Student: The target is the bacterial flagellar motor switch protein FliG: MFEDIVKLSNIALQRTLKEVDNDVLTMALKGTNEEISNKINANISKRLQELIKENMEYMGPVRVRDVEQAQQKIVNVIRKLEDEGEIEISRGGTDEEFVV

The starting minibinder is: RRLTREAERAYDAFWQGLLALDNGDISPEEARRLFSQYGLDIDEEEIADLAEAFGDDLTGDDDAARDFYRRMLDEAEDNPILRSALEALLARLD

Tutor: All structures and binding effects here are computed by a model, not measured.

Student: What does the first trial, Q16N/T59D, do to the binder?

Tutor: In helix 1, Gln16 hydrogen-bonds to the backbone of FliG's Ala42, while Thr59 in helix 3 grazes FliG's Arg47. The variant is predicted to bind more tightly, and both replacements are kept. Asn16 only brushes Ala42, but Arg47 gains a salt bridge with Asp59 and a hydrogen bond with the binder's Gly55 backbone. The charge pairing may explain the gain, though neither replacement is tested alone.

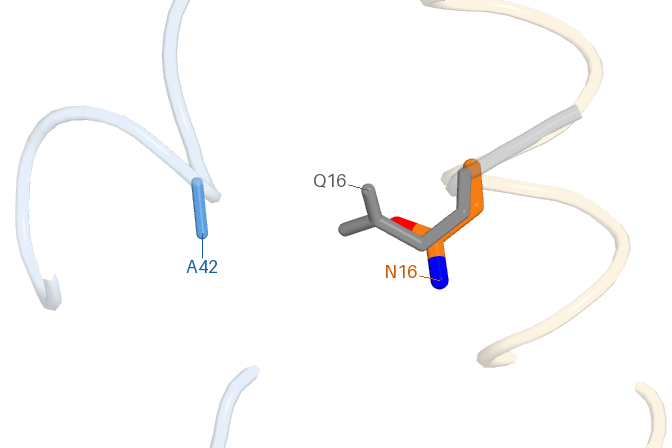
Q16N beside FliG's Ala42, with the old side chain gray, the new one orange and target residues blue. These views use one predicted model apiece and draw its polar contacts as dashes; some don't hold up in repeat predictions, and the text doesn't count them.

Student: What about Y11S/L19P, both in helix 1?

Tutor: Tyr11 rests against FliG's Ile11 and Gln14, hydrogen-bonding to the latter, and Leu19 lightly touches FliG's Ala42, Ile44 and Ser45. Predicted affinity falls sharply from the best design so far, and the binder cannot be placed reliably. Serine probably leaves the ring's space empty, and proline tends to break helices.

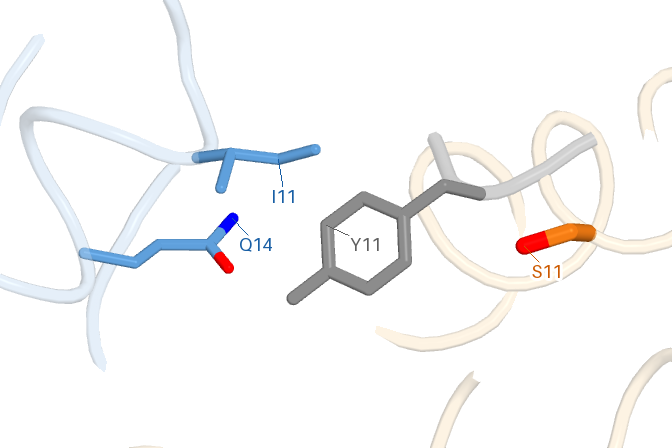
Y11S with FliG's Ile11 and Gln14.

Student: And A91E/D94F, near the binder's C-terminus?

Tutor: Ala91 in helix 5 and Asp94 in the tail both skim FliG's Arg15. This pair is predicted to bind far more weakly and is dropped. With no trustworthy pose, contacts cannot say which replacement is responsible.

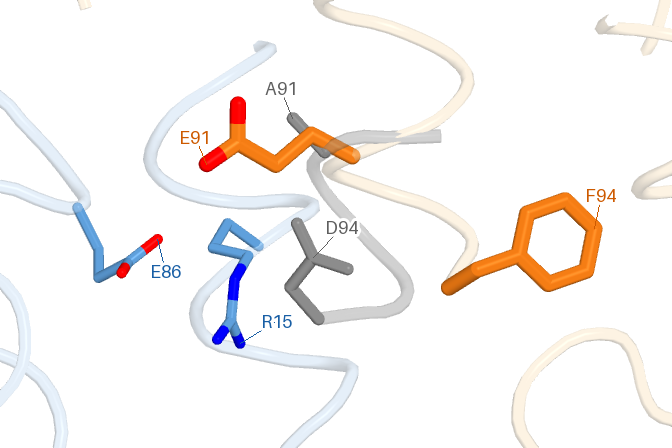
A91E/D94F laid onto the earlier pose, with FliG's Arg15 and Glu86.

Student: How does Y11F/R92K fare?

Tutor: Tyr11 has its packing and its hydrogen bond to FliG's Gln14. Arg92 in helix 5 also leans on Gln14, near the like charge of FliG's Lys18. Modelled affinity falls steeply, leaving the pose uncertain. Phenylalanine keeps the ring but lacks the hydroxyl, so the hydrogen bond may matter, although lysine could also pack less well than arginine.

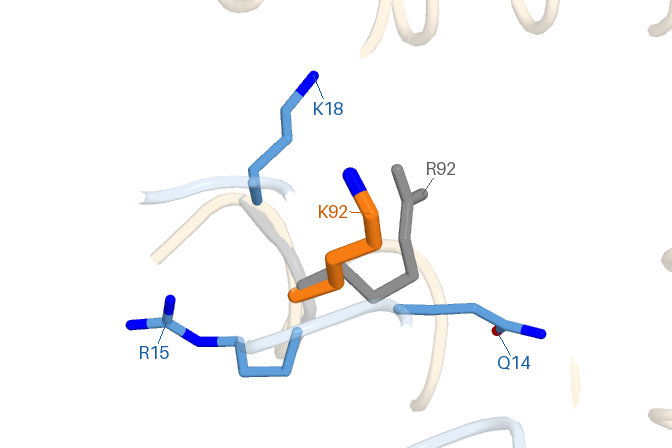
R92K laid onto the earlier pose, with FliG's Gln14, Arg15 and Lys18.

Student: What happens with D12Y/L19Q?

Tutor: Asp12 in helix 1 just reaches FliG's Asn10, and Leu19 has its light contacts around FliG's Ala42. Much weaker binding is predicted, with no dependable placement. Tyrosine might crowd the interface, or polar glutamine might suit leucine's spot poorly.

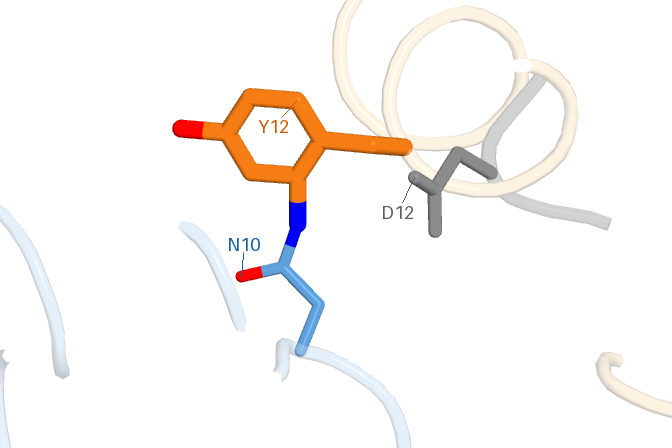
D12Y next to FliG's Asn10.

Student: What does D22T/G60S change?

Tutor: Asp22 in helix 1 forms a salt bridge with FliG's Arg47, and the loop residue Gly60 grazes FliG's Lys18. Predicted affinity falls a long way, and no clear pose emerges. Losing the charge is a plausible cause, as is losing glycine's flexibility in the loop.

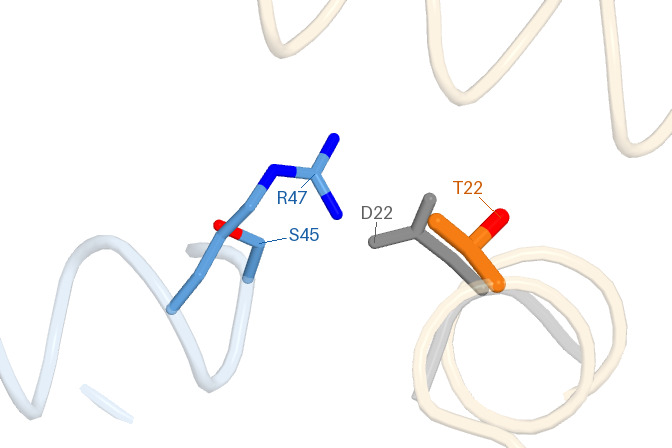
D22T laid onto the earlier pose, with FliG's Ser45 and Arg47.

Student: Suppose helix 1 takes D12H/L19F/D22Y?

Tutor: Asp12 and Leu19 touch the target lightly, while Asp22 pairs with FliG's Arg47. The variant is expected to bind far more weakly, and its position is unresolved. Trading acids and a leucine for rings may both crowd this face and reduce its attraction to FliG's basic side chains.

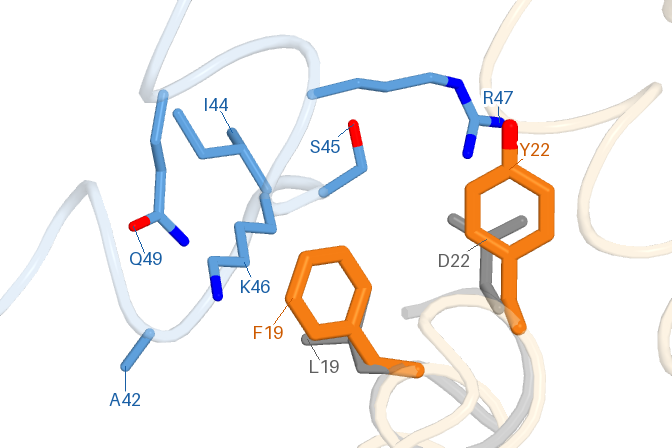
L19F/D22Y laid onto the earlier pose, with FliG's Ala42, Ile44, Ser45, Lys46, Arg47 and Gln49.

Student: What comes of Y11F/N23Q?

Tutor: Tyr11 contacts FliG's Ile11 and Gln14. Further along helix 1, Asn23 lies against FliG's Lys46 and hydrogen-bonds to its backbone. Computed affinity falls heavily. Phe11 keeps Ile11 but loses Gln14, and Gln23 makes no lasting contact. The binder shifts, gaining bonds to FliG's Ser9 and Arg15 while losing some to its Arg47 and Lys18. Both Phe11 variants fare badly, which points to the hydroxyl without isolating it.

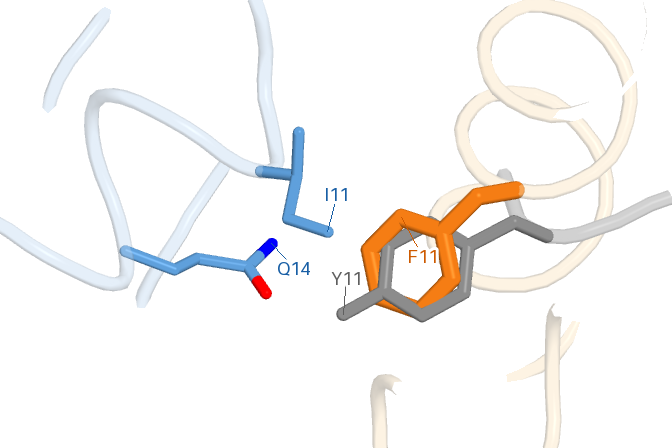
Y11F with FliG's Ile11 and Gln14.

Student: And D59T/E77P/I81A?

Tutor: Asp59 bridges to FliG's Arg47, whereas Glu77 in a loop and Ile81 in helix 5 have no regular target partner. The design is predicted to bind much more weakly. None of the new residues holds a target contact. The lost salt bridge probably contributes, though the other replacements could disturb the binder's own fold.

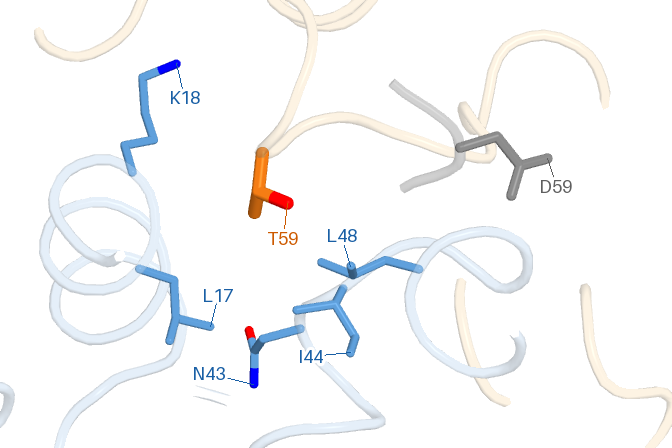
D59T, with the old binder laid onto the new pose, and FliG's Leu17, Lys18, Asn43, Ile44 and Leu48.

Student: Where does L58V/A91I/L93D lead?

Tutor: Leu58 in helix 3 brushes FliG's Ser45 and Arg47, Ala91 skims its Arg15, and Leu93 in helix 5 sits against its Lys18. There is a large fall in predicted affinity, without a reliable pose. Valine and isoleucine branch close to the backbone and aspartate is a poor helix former, so the helices may suffer.

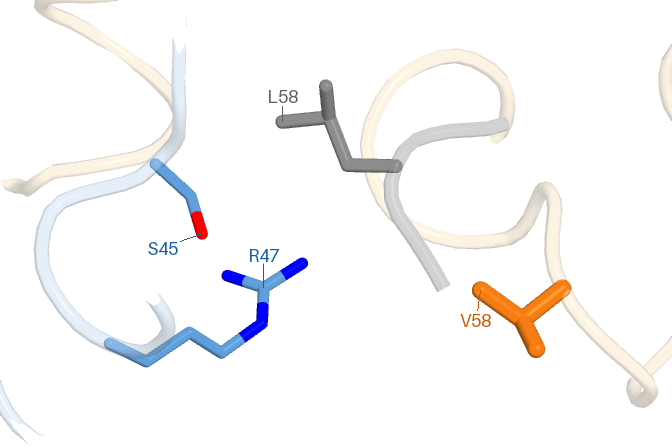
L58V laid onto the earlier pose, with FliG's Ser45 and Arg47.

Student: What about D57T/R92Q?

Tutor: Asp57 in helix 3 holds FliG's Lys18 through a salt bridge and a backbone hydrogen bond, and Arg92 rests on FliG's Gln14 near that lysine. Predicted affinity is about unchanged, so the best design so far still carries only Q16N/T59D. Thr57 lets go, while Gln92 stays on Gln14 and bonds to Lys18 through its backbone. In a shifted pose, the binder's Arg1, Leu3 and Glu8 gain contacts as its Asp22 and Asn23 lose them, so the changes may cancel.

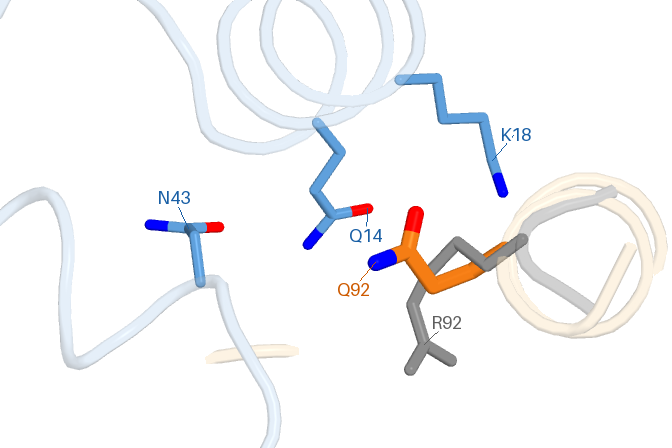
R92Q, with the old binder laid onto the new pose, and FliG's Gln14, Lys18 and Asn43.

Student: How does D57N/D62Y compare?

Tutor: Asp57 and, in helix 4, Asp62 both form salt bridges with FliG's Lys18. The variant is modelled to bind far more weakly and has no settled placement. The previous trial tolerates losing Asp57, so I suspect the change at 62, or the removal of both acids together.

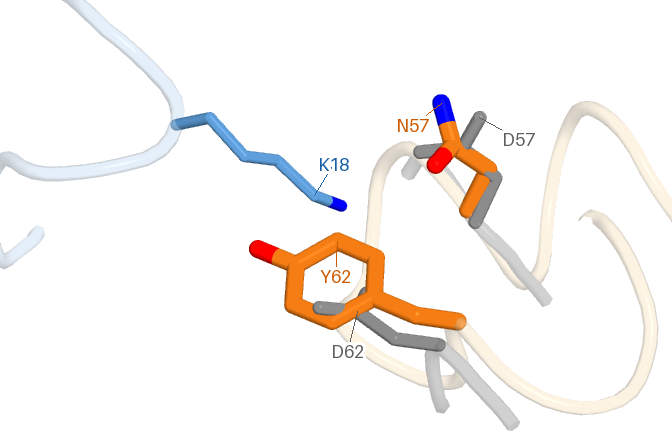
D57N/D62Y laid onto the earlier pose, with FliG's Lys18.

Student: What does N23E/E75K/A91E do?

Tutor: Asn23 holds FliG's Lys46, Glu75 in helix 4 has no consistent target contact, and Ala91 just reaches FliG's Arg15. Predicted affinity rises sharply, making this the best design so far. Glu91 lies along Arg15, forms a salt bridge with it, and bonds through its backbone to FliG's Lys18. Neither Glu23 nor Lys75 engages the target steadily.

The pose also shifts. The binder's Arg1 backbone bonds to Arg15 and its Glu8 to FliG's Ser9, while the Asp22 bridge to FliG's Arg47 and the backbone bonds from the binder's Gly55 and Asp57 disappear. Glutamate's reach and charge make Glu91 the likeliest contributor. Yet A91E/D94F fares badly, so any benefit seems to depend on the accompanying replacements.

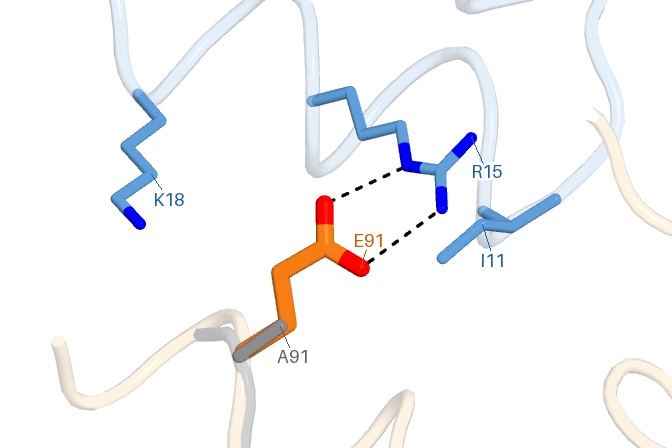
A91E, with the old binder laid onto the new pose, and FliG's Ile11, Arg15 and Lys18.

Student: From that design, what about N16Q/E91A?

Tutor: Asn16 now hydrogen-bonds to FliG's Asn10, and Glu91 engages FliG's Arg15 and Lys18. The variant is predicted to bind much more weakly. Ala91 hardly reaches Arg15, Gln16 returns to the backbone of FliG's Ala42, and the binder slides toward its earlier contacts with FliG's Arg47. That fits Glu91 anchoring the newer pose, though position 16 changes too.

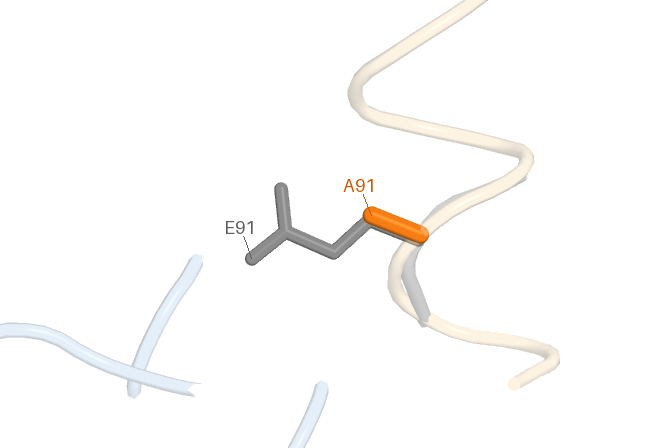
E91A, with the old binder laid onto the new pose and no target residue near enough to draw.

Student: And E8L/A88D?

Tutor: Glu8 in helix 1 hydrogen-bonds to FliG's Ser9 and nestles against it and FliG's Ile11, which Ala88 in helix 5 grazes. Expected affinity falls greatly. Leu8 meets FliG's Glu88 instead, while the binder's Asp88 contacts Ile11 and bridges to FliG's Arg15. The pose moves, costing the binder's Asp12 a hydrogen bond and its Leu58 and Glu91 their packing. The new salt bridge apparently cannot offset those losses.

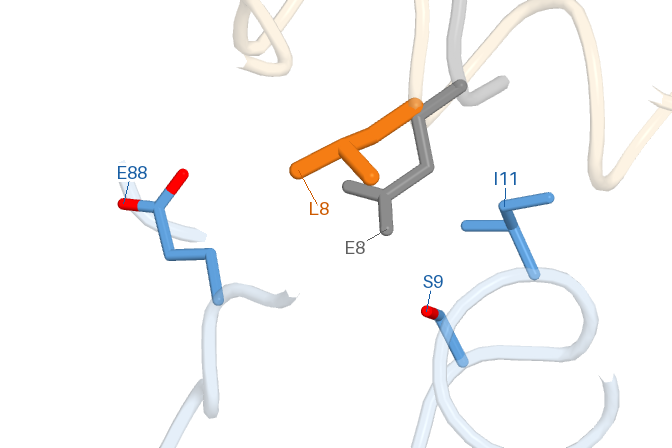
E8L with FliG's Ser9, Ile11 and Glu88.

Student: What follows from R1H/Y11V?

Tutor: At the N-terminus, Arg1 bonds through its backbone to FliG's Arg15 and Glu86. Tyr11 now covers FliG's Asn10, Ile11 and Gln14, keeping its hydrogen bond. The pair is predicted to bind far more weakly, with no credible pose. Arg1's bonds use its backbone, so suspicion falls more on valine, which has neither tyrosine's reach nor its hydroxyl.

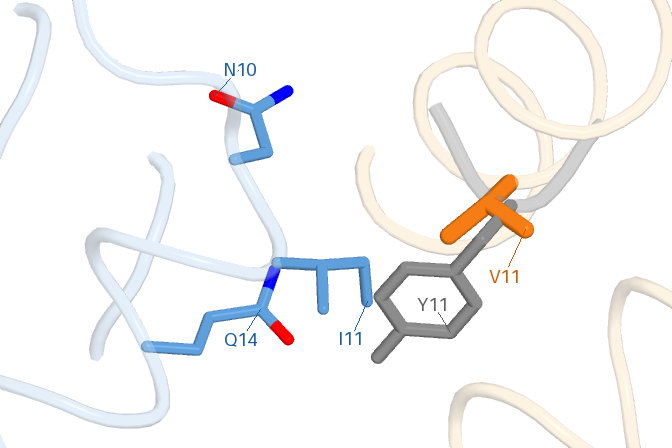
Y11V with FliG's Asn10, Ile11 and Gln14.

Student: How about Y11S/W15H/L19Y?

Tutor: These line one face of helix 1. Next to Tyr11 and its contacts, Trp15 presses against FliG's Asn10, Gln14 and Asn43 and hydrogen-bonds to the backbone of FliG's Ala42, where Leu19 rests. Modelled affinity falls sharply, and the placement becomes unreliable. Shrinking both aromatics probably removes much of the central packing.

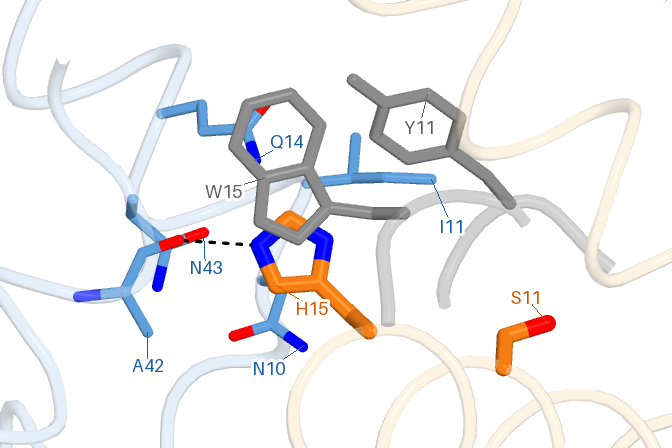
Y11S/W15H with FliG's Asn10, Ile11, Gln14, Ala42 and Asn43.

Student: What is the effect of D12S/E91F?

Tutor: Asp12 now sits against FliG's Asn10, hydrogen-bonding to both its backbone and its side chain, while Glu91 holds FliG's Arg15 and Lys18. Predicted affinity falls steeply, and the pose is left in doubt. Serine may be too short to keep aspartate's bonds, and phenylalanine cannot form the salt bridge, so either could be responsible.

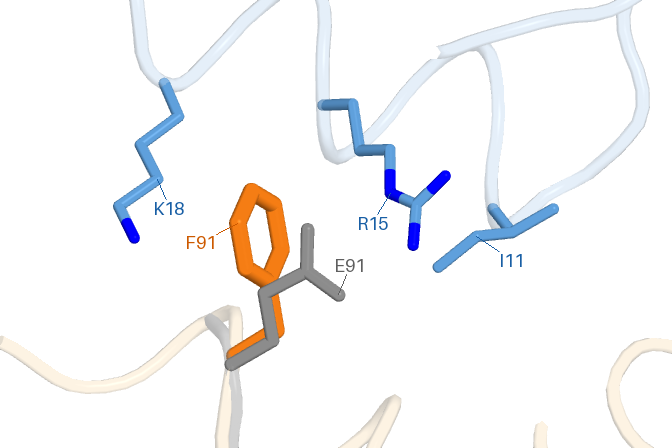
E91F laid onto the earlier pose, with FliG's Ile11, Arg15 and Lys18.

Student: What happens with D25E/L58M?

Tutor: Asp25 is in a loop without a stable target contact. Leu58 lies against FliG's Lys46, and their backbones hydrogen-bond. The variant is predicted to bind more tightly, and both replacements are kept. Glu25 remains unengaged, while Met58 keeps the Lys46 contacts and adds packing against FliG's Ser45 and a bond between its backbone and that of FliG's Arg47. Flexible, unbranched methionine may let the chains settle closer, though a contribution from Glu25 cannot be excluded.

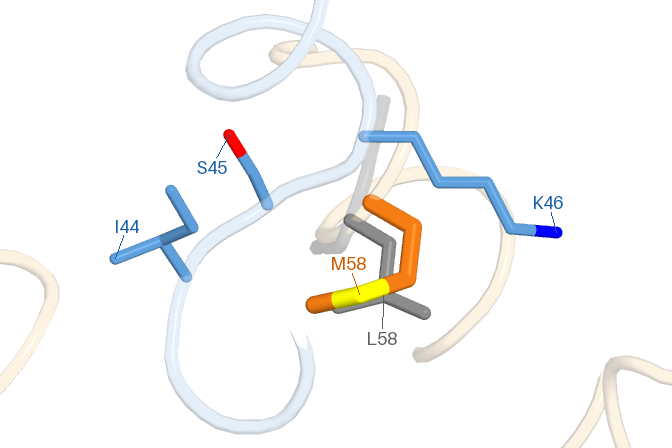
L58M with FliG's Ile44, Ser45 and Lys46.

Student: Which design is best overall?

Tutor: The one carrying Q16N/N23E/D25E/L58M/T59D/E75K/A91E. It is predicted to bind far more tightly than the start, and its interface is modelled with confidence. Its sequence is: RRLTREAERAYDAFWNGLLALDEGEISPEEARRLFSQYGLDIDEEEIADLAEAFGDDMDGDDDAARDFYRRMLDKAEDNPILRSALEALLERLD

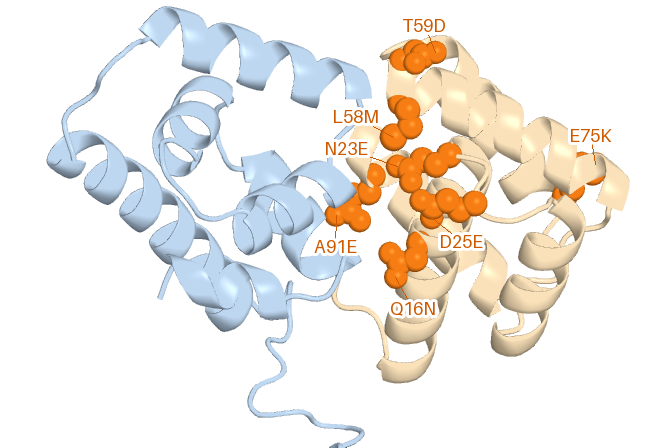
The whole final complex, with FliG pale blue, the binder pale orange and the side chains that differ from the start as orange spheres.

Student: So what does this target want from a binder?

Tutor: Replacements always come in groups here, so each position's role is an inference. The predictions favor large aromatics that can also hydrogen-bond at the centre of helix 1: Tyr11 and Trp15, against the FliG patch around Asn10 and Gln14. They favor polar neighbours too, with Glu8 meeting FliG's Ser9, and Asp12 and Asn16 meeting its Asn10. Further along, Leu19 covers FliG's Ala42.

Around that core, they favor acids facing FliG's basic residues, notably Glu91 for its Arg15 and Asp22 for its Lys46, and a flexible hydrophobic side chain at binder position 58 against FliG's Ser45 and Lys46. They disfavor variants that shrink the central aromatics, remove Tyr11's hydroxyl, put rings at binder positions 12 or 19, or trade Glu8 or Glu91 for a nonpolar side chain.